# Shaping a nanobody against a DUF930 domain-containing protein

A surface built from β-strands poses an awkward chemical problem: greasy side chains lie beside charged ones, and covering the former can strip water from the latter. The site on this target, a DUF930 domain-containing protein from Hyphomicrobiales, offered such a mixture.

Target sequence: MIALSLLAPSLVPRSFADDARTRASLQRLDLQMRLEQVCDLEAMERIGHETSLYRPDRAKSDVISHPKHLGDILSASGAAFRSGGRWYALSFICKASADHLKVLTFDYRIGDVIPEAKWTDYGLWR

Starting nanobody: QVQLQESGGGLVQPGGSLRLSCAASGTNAVLFSTGWYRQAPGKERELVASIDAFGSTKYAESVEGRFTISRDNVKNTLYLQMNSLKPEDTAMYYCRDRILDSWGQGTQVTVSS

This is the structural model for those sequences.
């Protein structure tokens, strides 16, 4: 007896179309910029999924200090993310596939809120 | 491209101490999320201790309180201080970096009276 697999029509509200749009957007970037962008997207997804306190709507790897590119690895000790109108310091290590379209490993640590007095110097906004 | 090399193993009496080292070398030799694993004869390789890129450590229950993992980010070297050694600690010890997906060749630790 074949089980009909019509049971999960809404498991992925973000359809394959949304994933394809994201992939197409990433593919328009050079590999170095693509690595930063794919890692920033992963930071927002992981923090939003793994914490109850934060709902990130922006992430940037190049804020407090420049990230280090080591092939397919992005080491960002001076990153930041925005949640609830505030920016928070963020450190992460992100390894992507060779085409920089998929994150393979992602480790992070959330730091302190970034004082508004520092936002202009860091290129941050409300 | 990053090579890991363990050292510091040897023969030691029960209750003794050893300090293992794992040196990273090669292009962009930086340690990120590293750990010590061990494999005794006839057993599967098991995690002994780990230290993530941000300094957070974890230990297997069987070694907690006796072993200390540390990392020197200037020398790109991982250490395992092993105190109060027991015959059960006899194994080949390997280092690994999970981000680099790189293993060392191993160093033997033998605890025997």
């Amino acid at each position: 007896m074949i089980a009909l697999s019509l049971l999960a029509p809404s498991l992925v509200p973000r359809s394959f179309a949304d994933d394809a749009r994201t992939r197409a957007s990433l593919q328009r970037l050079d590999l170095q910029m693509r690595l930063e962008q794919v890692c920033d997207l992963e930071a927002m997804e992981r923090i939003g999924h793994e914490t109850s306190l934060y709902r990130p709507d922006r992430a940037k790897s190049d804020v407090i200090s420049h990230p280090k590119h080591l092939g397919d690895i992005l080491s960002a000790s001076g990153a930041a993310f925005r949640s609830g109108g505030r920016w928070y310091a963020l450190s992460f290590i992100c390894k992507a596939s060779a085409d920089h379209l998929k994150v393979l490993t992602f480790d992070y640590r959330i730091g302190d809120v970034i004082p508004e007095a520092k936002w202009t110097d860091y290129g941050l906004w409300r | 491209q990053v090579q890991l090399q363990e050292s510091g193993g040897g023969l030691v009496q029960p209750g003794g101490s050893l300090r293992l080292s794992c040196a990273a070398s090669g292009t962009n030799a930086v340690l990120f999320s590293t750990g010590w694993y061990r494999q005794a004869p006839g057993k599967e390789r098991e995690l002994v201790a780990s230290i993530d890129a941000f300094g957070s450590t974890k230990y297997a229950e069987s070694v907690e309180g006796r072993f200390t993992i540390s990392r020197d980010n200037v020398k790109n070297t991982l250490y395992l201080q092993m105190n109060s050694l027991k015959p059960e600690d006899t194994a080949m010890y390997y280092c690994r970096d999970r981000i680099l997906d790189s293993w060392g060749q191993g160093t033997q630790v033998t605890v025997s009276s």

All structures and outcomes here were computed from models of the interface rather than measured. Each round mutated the incumbent, the best design so far, and was compared with it.

## Round 1: L100D

Binder L100, in CDR3, only grazed target I73 and K95. With L100D applied, predicted binding was greatly reduced. The variant could not be placed reliably. A charge near I73 may be costly, but such light contacts hardly explain so large a loss.

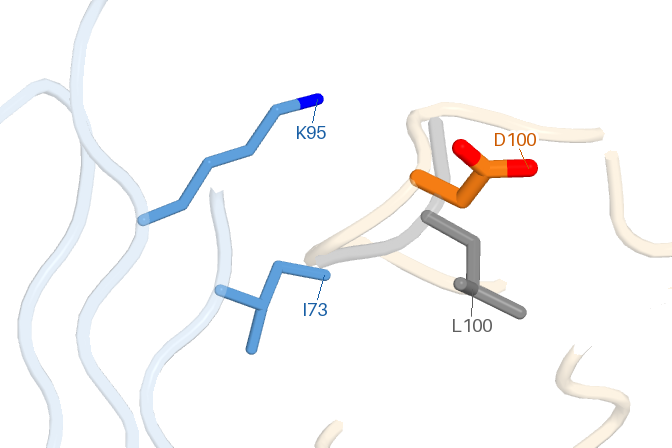
L100D beside target I73 and K95, with the old side chain gray, the new one orange and target residues blue. Dashes in these pictures mark polar contacts in a single prediction; the description keeps to bonds found in a majority of the models.

## Round 2: A53L and I99L

Binder A53, in CDR2, rested on target I93. Binder I99, in CDR3, touched target I73 and I93 and made a backbone hydrogen bond to K95. With both changed to leucine, modelled binding weakened sharply. No dependable arrangement emerged, and neither mutation could be blamed alone.

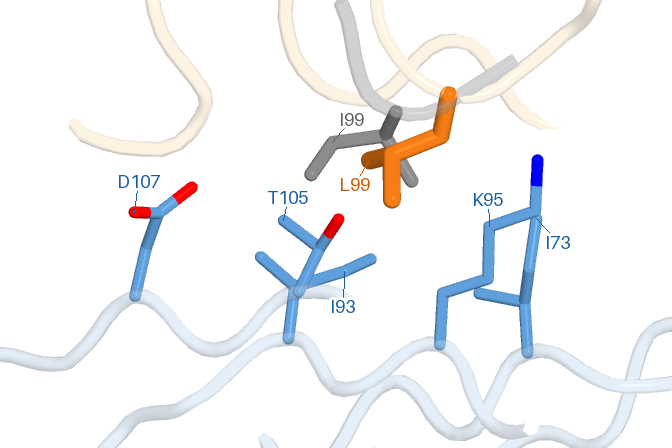
I99L among target I73, I93, K95, T105 and D107.

## Round 3: L100F

An aromatic ring replaced the leucine that skimmed target I73 and K95. The L100F variant's affinity was estimated to be lower than the incumbent's. Its placement was uncertain, so poor accommodation of the ring was only a guess.

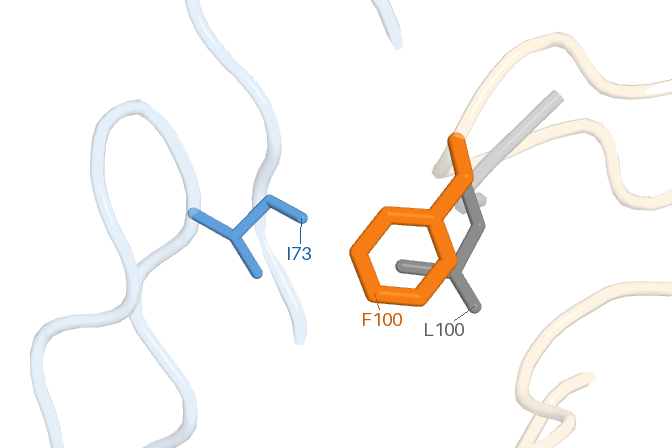
L100F beside target I73.

## Round 4: F54D

Binder F54, in CDR2, lay across target S91, F92, D107, Y108 and R109, with a backbone hydrogen bond to R109. The computed call on F54D was far worse. No convincing complex formed, plausibly because aspartate removed a broad packing surface and brought negative charge near D107.

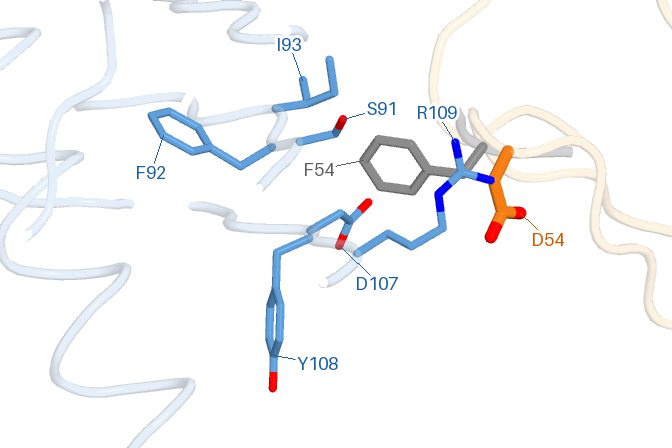
F54D laid onto the earlier design's pose, near target F92, D107 and R109.

## Round 5: R98P

Binder R98, in CDR3, formed a salt bridge with target D107. For R98P, predicted binding went down. The binding geometry was unresolved, but proline cannot supply that charge pair and may also have distorted the loop.

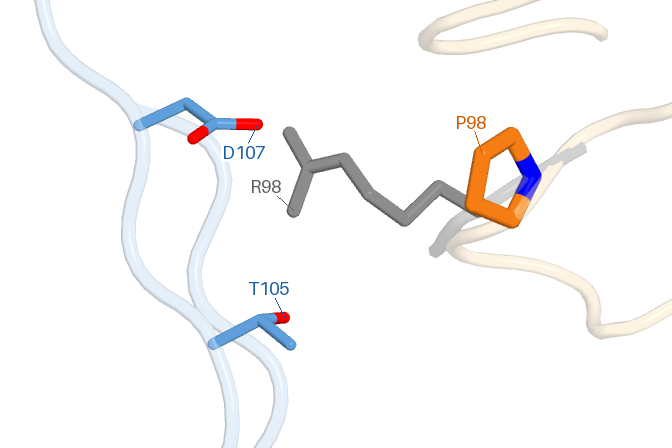
R98P beside target T105 and D107.

## Round 6: R98N and L100M

These mutations replaced the arginine paired with target D107 and the leucine brushing I73 and K95. With the incumbent as the baseline, they lowered predicted affinity. Binder N98 only grazed target T105, and M100 only target K95.

Binder S33 lost its hydrogen bond to target D107, and I99 left target I93. Binder A53 gained a backbone hydrogen bond to D107 and F54 reached I93, but binder D52 now sat near the like-charged D107, probably an unfavorable exchange.

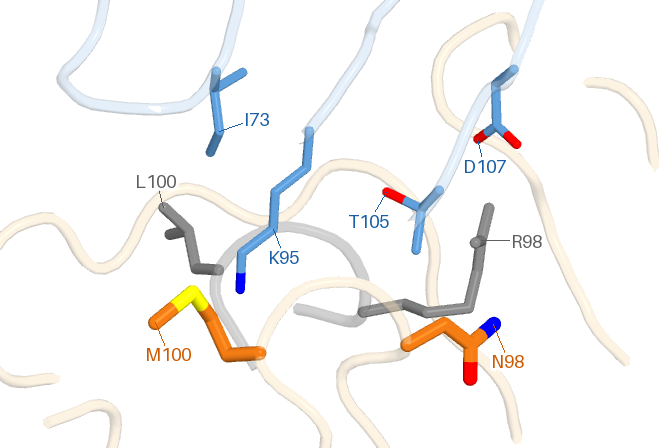
R98N and L100M with target I73, K95, T105 and D107.

## Round 7: F32P

Binder F32, in CDR1, covered the hydrophobic patch of target L70, I73 and I93. With F32P applied, binding was expected to be much reduced. The model found no trustworthy fit; proline presumably covered too little of the patch or bent the loop.

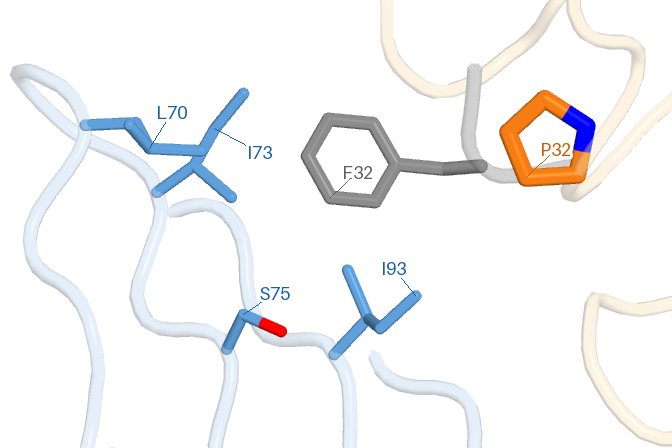
F32P facing target L70, I73, S75 and I93.

## Round 8: F54Y and I99A

Binder F54 spanned the target strands carrying F92 and Y108, while I99 leaned on target I73 and I93. With F54Y and I99A, predicted binding weakened greatly. The complex was poorly defined, and this round could not separate the added hydroxyl from the shortened side chain.

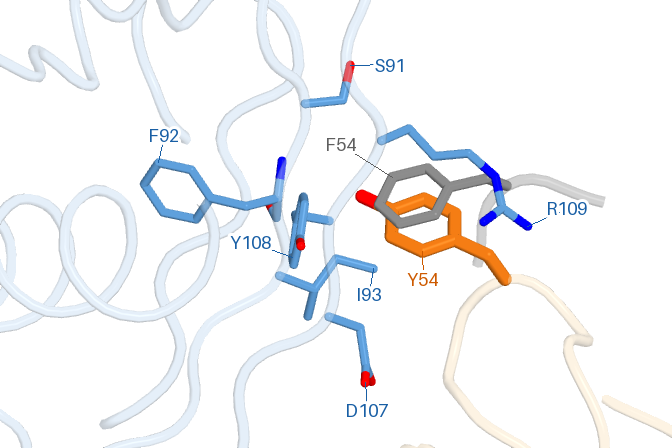
F54Y near target F92, I93, D107 and Y108.

## Round 9: R98N

Here the binder's salt-bridge partner for target D107 changed alone. The R98N variant's affinity was estimated to be below the incumbent's. As in round 6, N98 skimmed target T105, binder A53 and F54 gained contacts, and binder D52 approached target D107. Losing the arginine therefore seemed sufficient to explain that earlier decline.

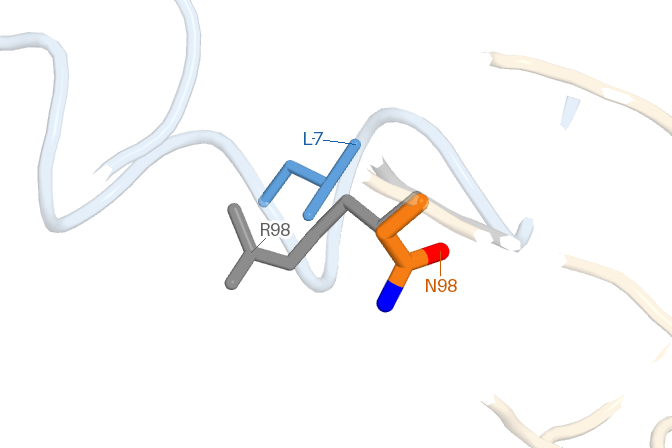
R98N with the old binder laid onto the new pose, showing target L7.

## Round 10: F54L

Leucine replaced the ring lying between target S91 and R109. The computed verdict on F54L was worse. No pose was well supported, but the result suggested that hydrophobicity alone could not replace a flat aromatic face.

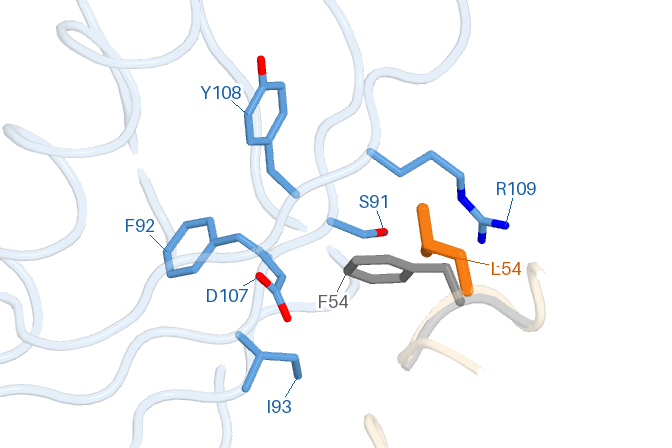
F54L laid onto the earlier design's pose, near target S91, Y108 and R109.

## Round 11: V30P

Binder V30, in CDR1, had no lasting contact with the target. For V30P, predicted binding stayed about where it was. Proline made no stable contact either, which probably explained the tolerance. The starting design remained the incumbent.

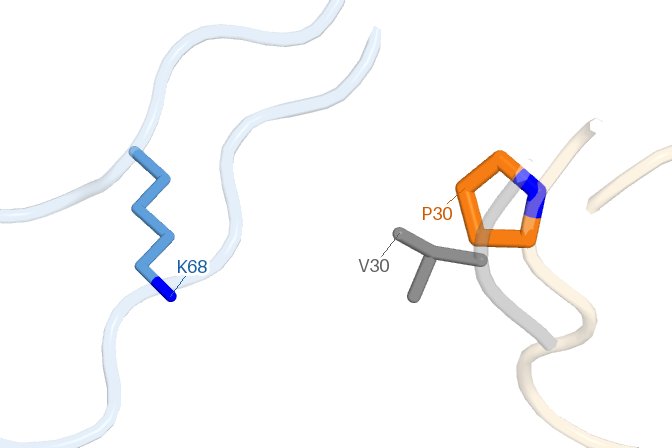
V30P with target K68.

## Round 12: F54Y

This mutation added only a hydroxyl to the ring resting on target S91, F92 and D107 through R109. Against the incumbent, F54Y lowered predicted affinity steeply. The variant had no reliable placement; perhaps the hydroxyl was crowded or buried without a partner. Round 8's loss thus said little about I99A.

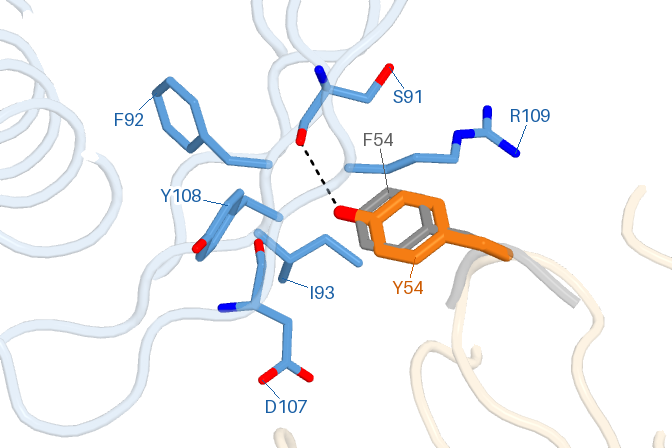
F54Y among target S91, F92, D107 and R109.

## Round 13: F54W

Tryptophan replaced the same phenylalanine, whose contacts included the backbone hydrogen bond to target R109. With F54W applied, predicted binding was enhanced, and the variant became the incumbent.

W54 kept the old packing partners and added target I93, although the backbone hydrogen bonds to target R109 and, from binder I99, to target K95 disappeared. The wider indole probably repaid those losses by covering more surface without tyrosine's projecting hydroxyl.

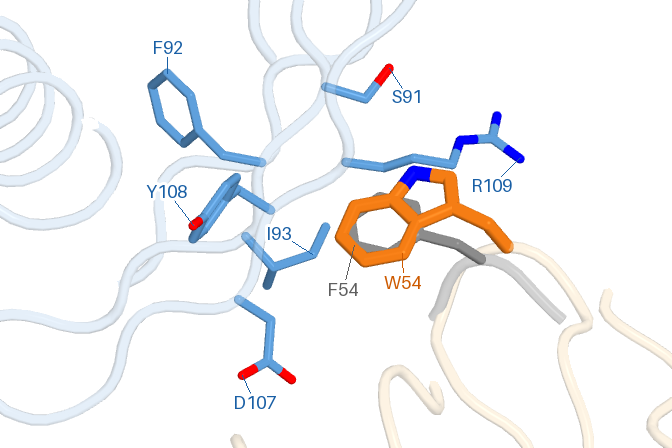
F54W against target S91, F92, I93, D107, Y108 and R109.

## Round 14: F32V

Valine replaced the binder ring covering target L70, I73 and I93. With F32V, modelled binding weakened severely. No clear docking emerged. Since valine fared as poorly as proline, lost reach across the patch seemed the likely common cause.

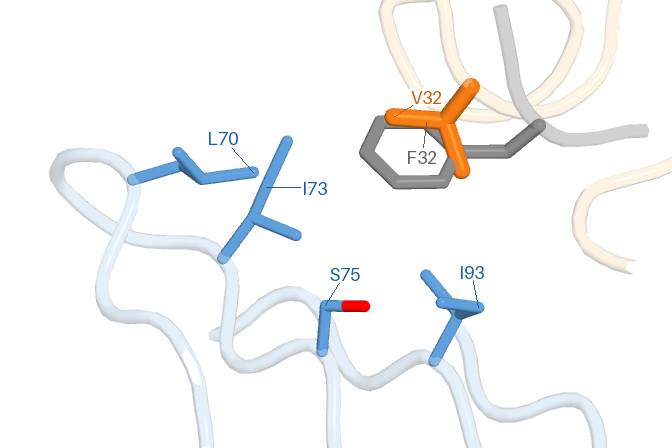
F32V facing target L70, I73, S75 and I93.

## Round 15: I99S

In the incumbent, binder I99 touched target I73, I93 and D107. The I99S variant's affinity was estimated to be far lower. Its orientation was uncertain, but small, polar serine probably left the target isoleucines uncovered.

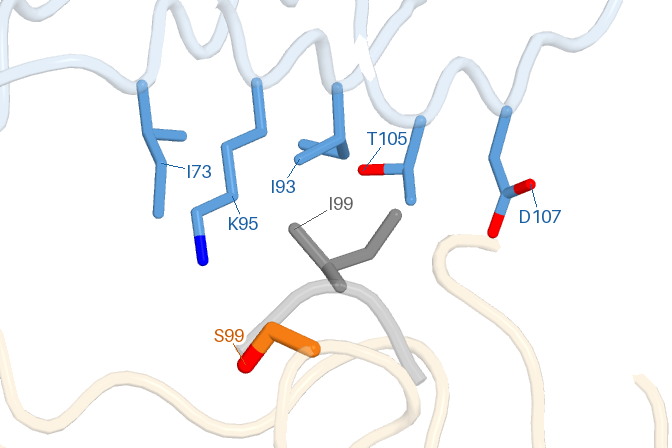
I99S laid onto the earlier design's pose, near target I73, I93 and D107.

## Round 16: N28S and R98N

Binder N28, in CDR1, rested on target L70, while R98 still paired with target D107. The computed call on N28S with R98N was far worse. Neither new residue held a contact, and a new salt bridge from binder D52 to target R109 apparently could not compensate. R98N had hurt before, but the share due to N28S was unknown.

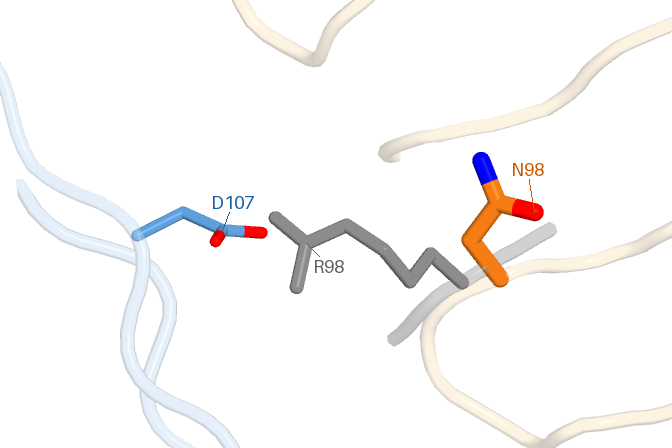
R98N with target D107.

## Round 17: S33L

Binder S33, in CDR1, hydrogen-bonded to target D107. For S33L, expected binding went down. Leucine pressed against D107, while binder I99 regained its backbone hydrogen bond to target K95 and touched T105. Replacing a carboxylate's polar partner with hydrocarbon likely outweighed those gains.

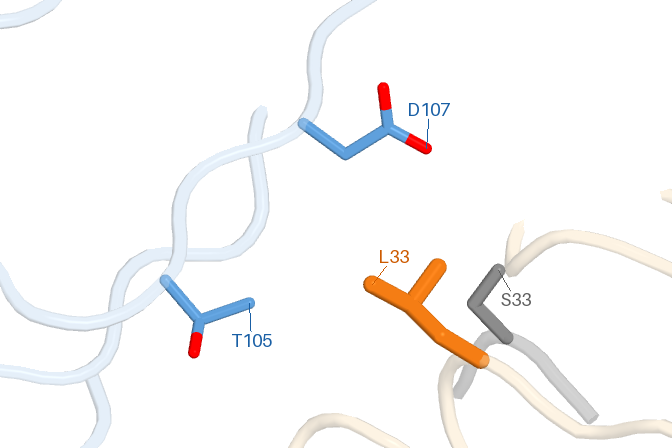
S33L beside target T105 and D107.

## Round 18: I99Y

Tyrosine replaced the isoleucine contacting target I73, I93 and D107. Relative to the incumbent, I99Y raised predicted affinity, and it was carried forward with F54W.

Y99 lay along target I93, C94, K95, T105 and D107. It hydrogen-bonded to the backbones of I93 and D107 and to the D107 side chain, and made a backbone hydrogen bond to K95. Binder D101 also gained a salt bridge with K95. Tyrosine probably suited this mixed surface because its ring supplied packing while its hydroxyl found partners.

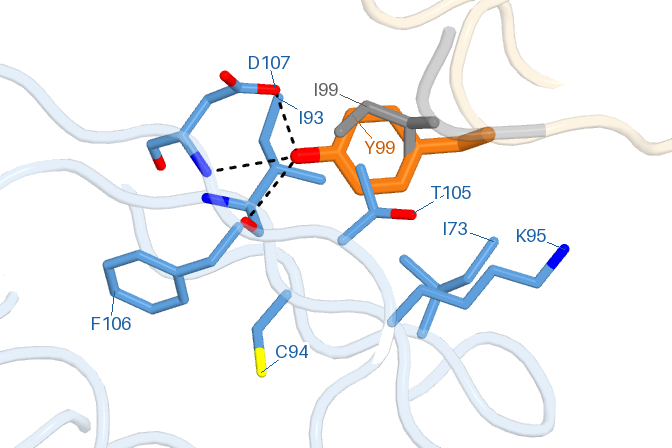
I99Y among target I93, C94, K95, T105 and D107.

## Round 19: F32W and L100I

Binder F32 sat on target L70, I73 and I93, whereas L100 now had no persistent contact. With F32W and L100I, predicted binding improved, and both were kept.

W32 covered the same patch and reached target S75, while I100 made no stable contact. Binder W54 and Y99 picked up packing on target I93 and I73, respectively, and binder V30 lost a contact with target L70. The contacts pointed toward the larger ring, but neither mutation was tested alone.

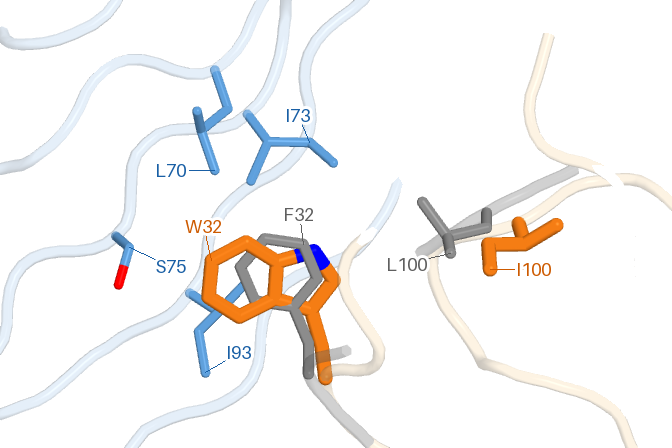
F32W and L100I with target L70, I73, S75 and I93.

## The resulting design

The overall best carried F32W, F54W, I99Y and L100I, and was predicted to bind far better than the start, with a confidently modelled interface.

Final sequence: QVQLQESGGGLVQPGGSLRLSCAASGTNAVLWSTGWYRQAPGKERELVASIDAWGSTKYAESVEGRFTISRDNVKNTLYLQMNSLKPEDTAMYYCRDRYIDSWGQGTQVTVSS

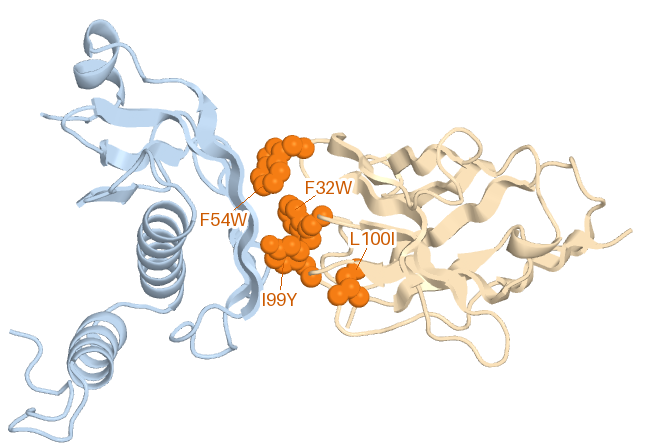
The whole final complex, with the target pale blue, the binder pale orange and side chains that differ from the start as orange spheres.

## What this target wants

The predictions favored large aromatics around target I93: tryptophan at binder position 54, tyrosine at 99, where its hydroxyl could hydrogen-bond, and phenylalanine or tryptophan at 32, over target L70 and I73. They also favored complementary charge, with binder R98 meeting target D107 and, in the best design, binder D101 meeting target K95.

They disfavored small side chains at binder positions 32 and 99, aspartate, leucine or tyrosine at 54, loss of R98, and leucine in place of S33. Even at the lightly engaged position 100, they argued against aspartate and phenylalanine.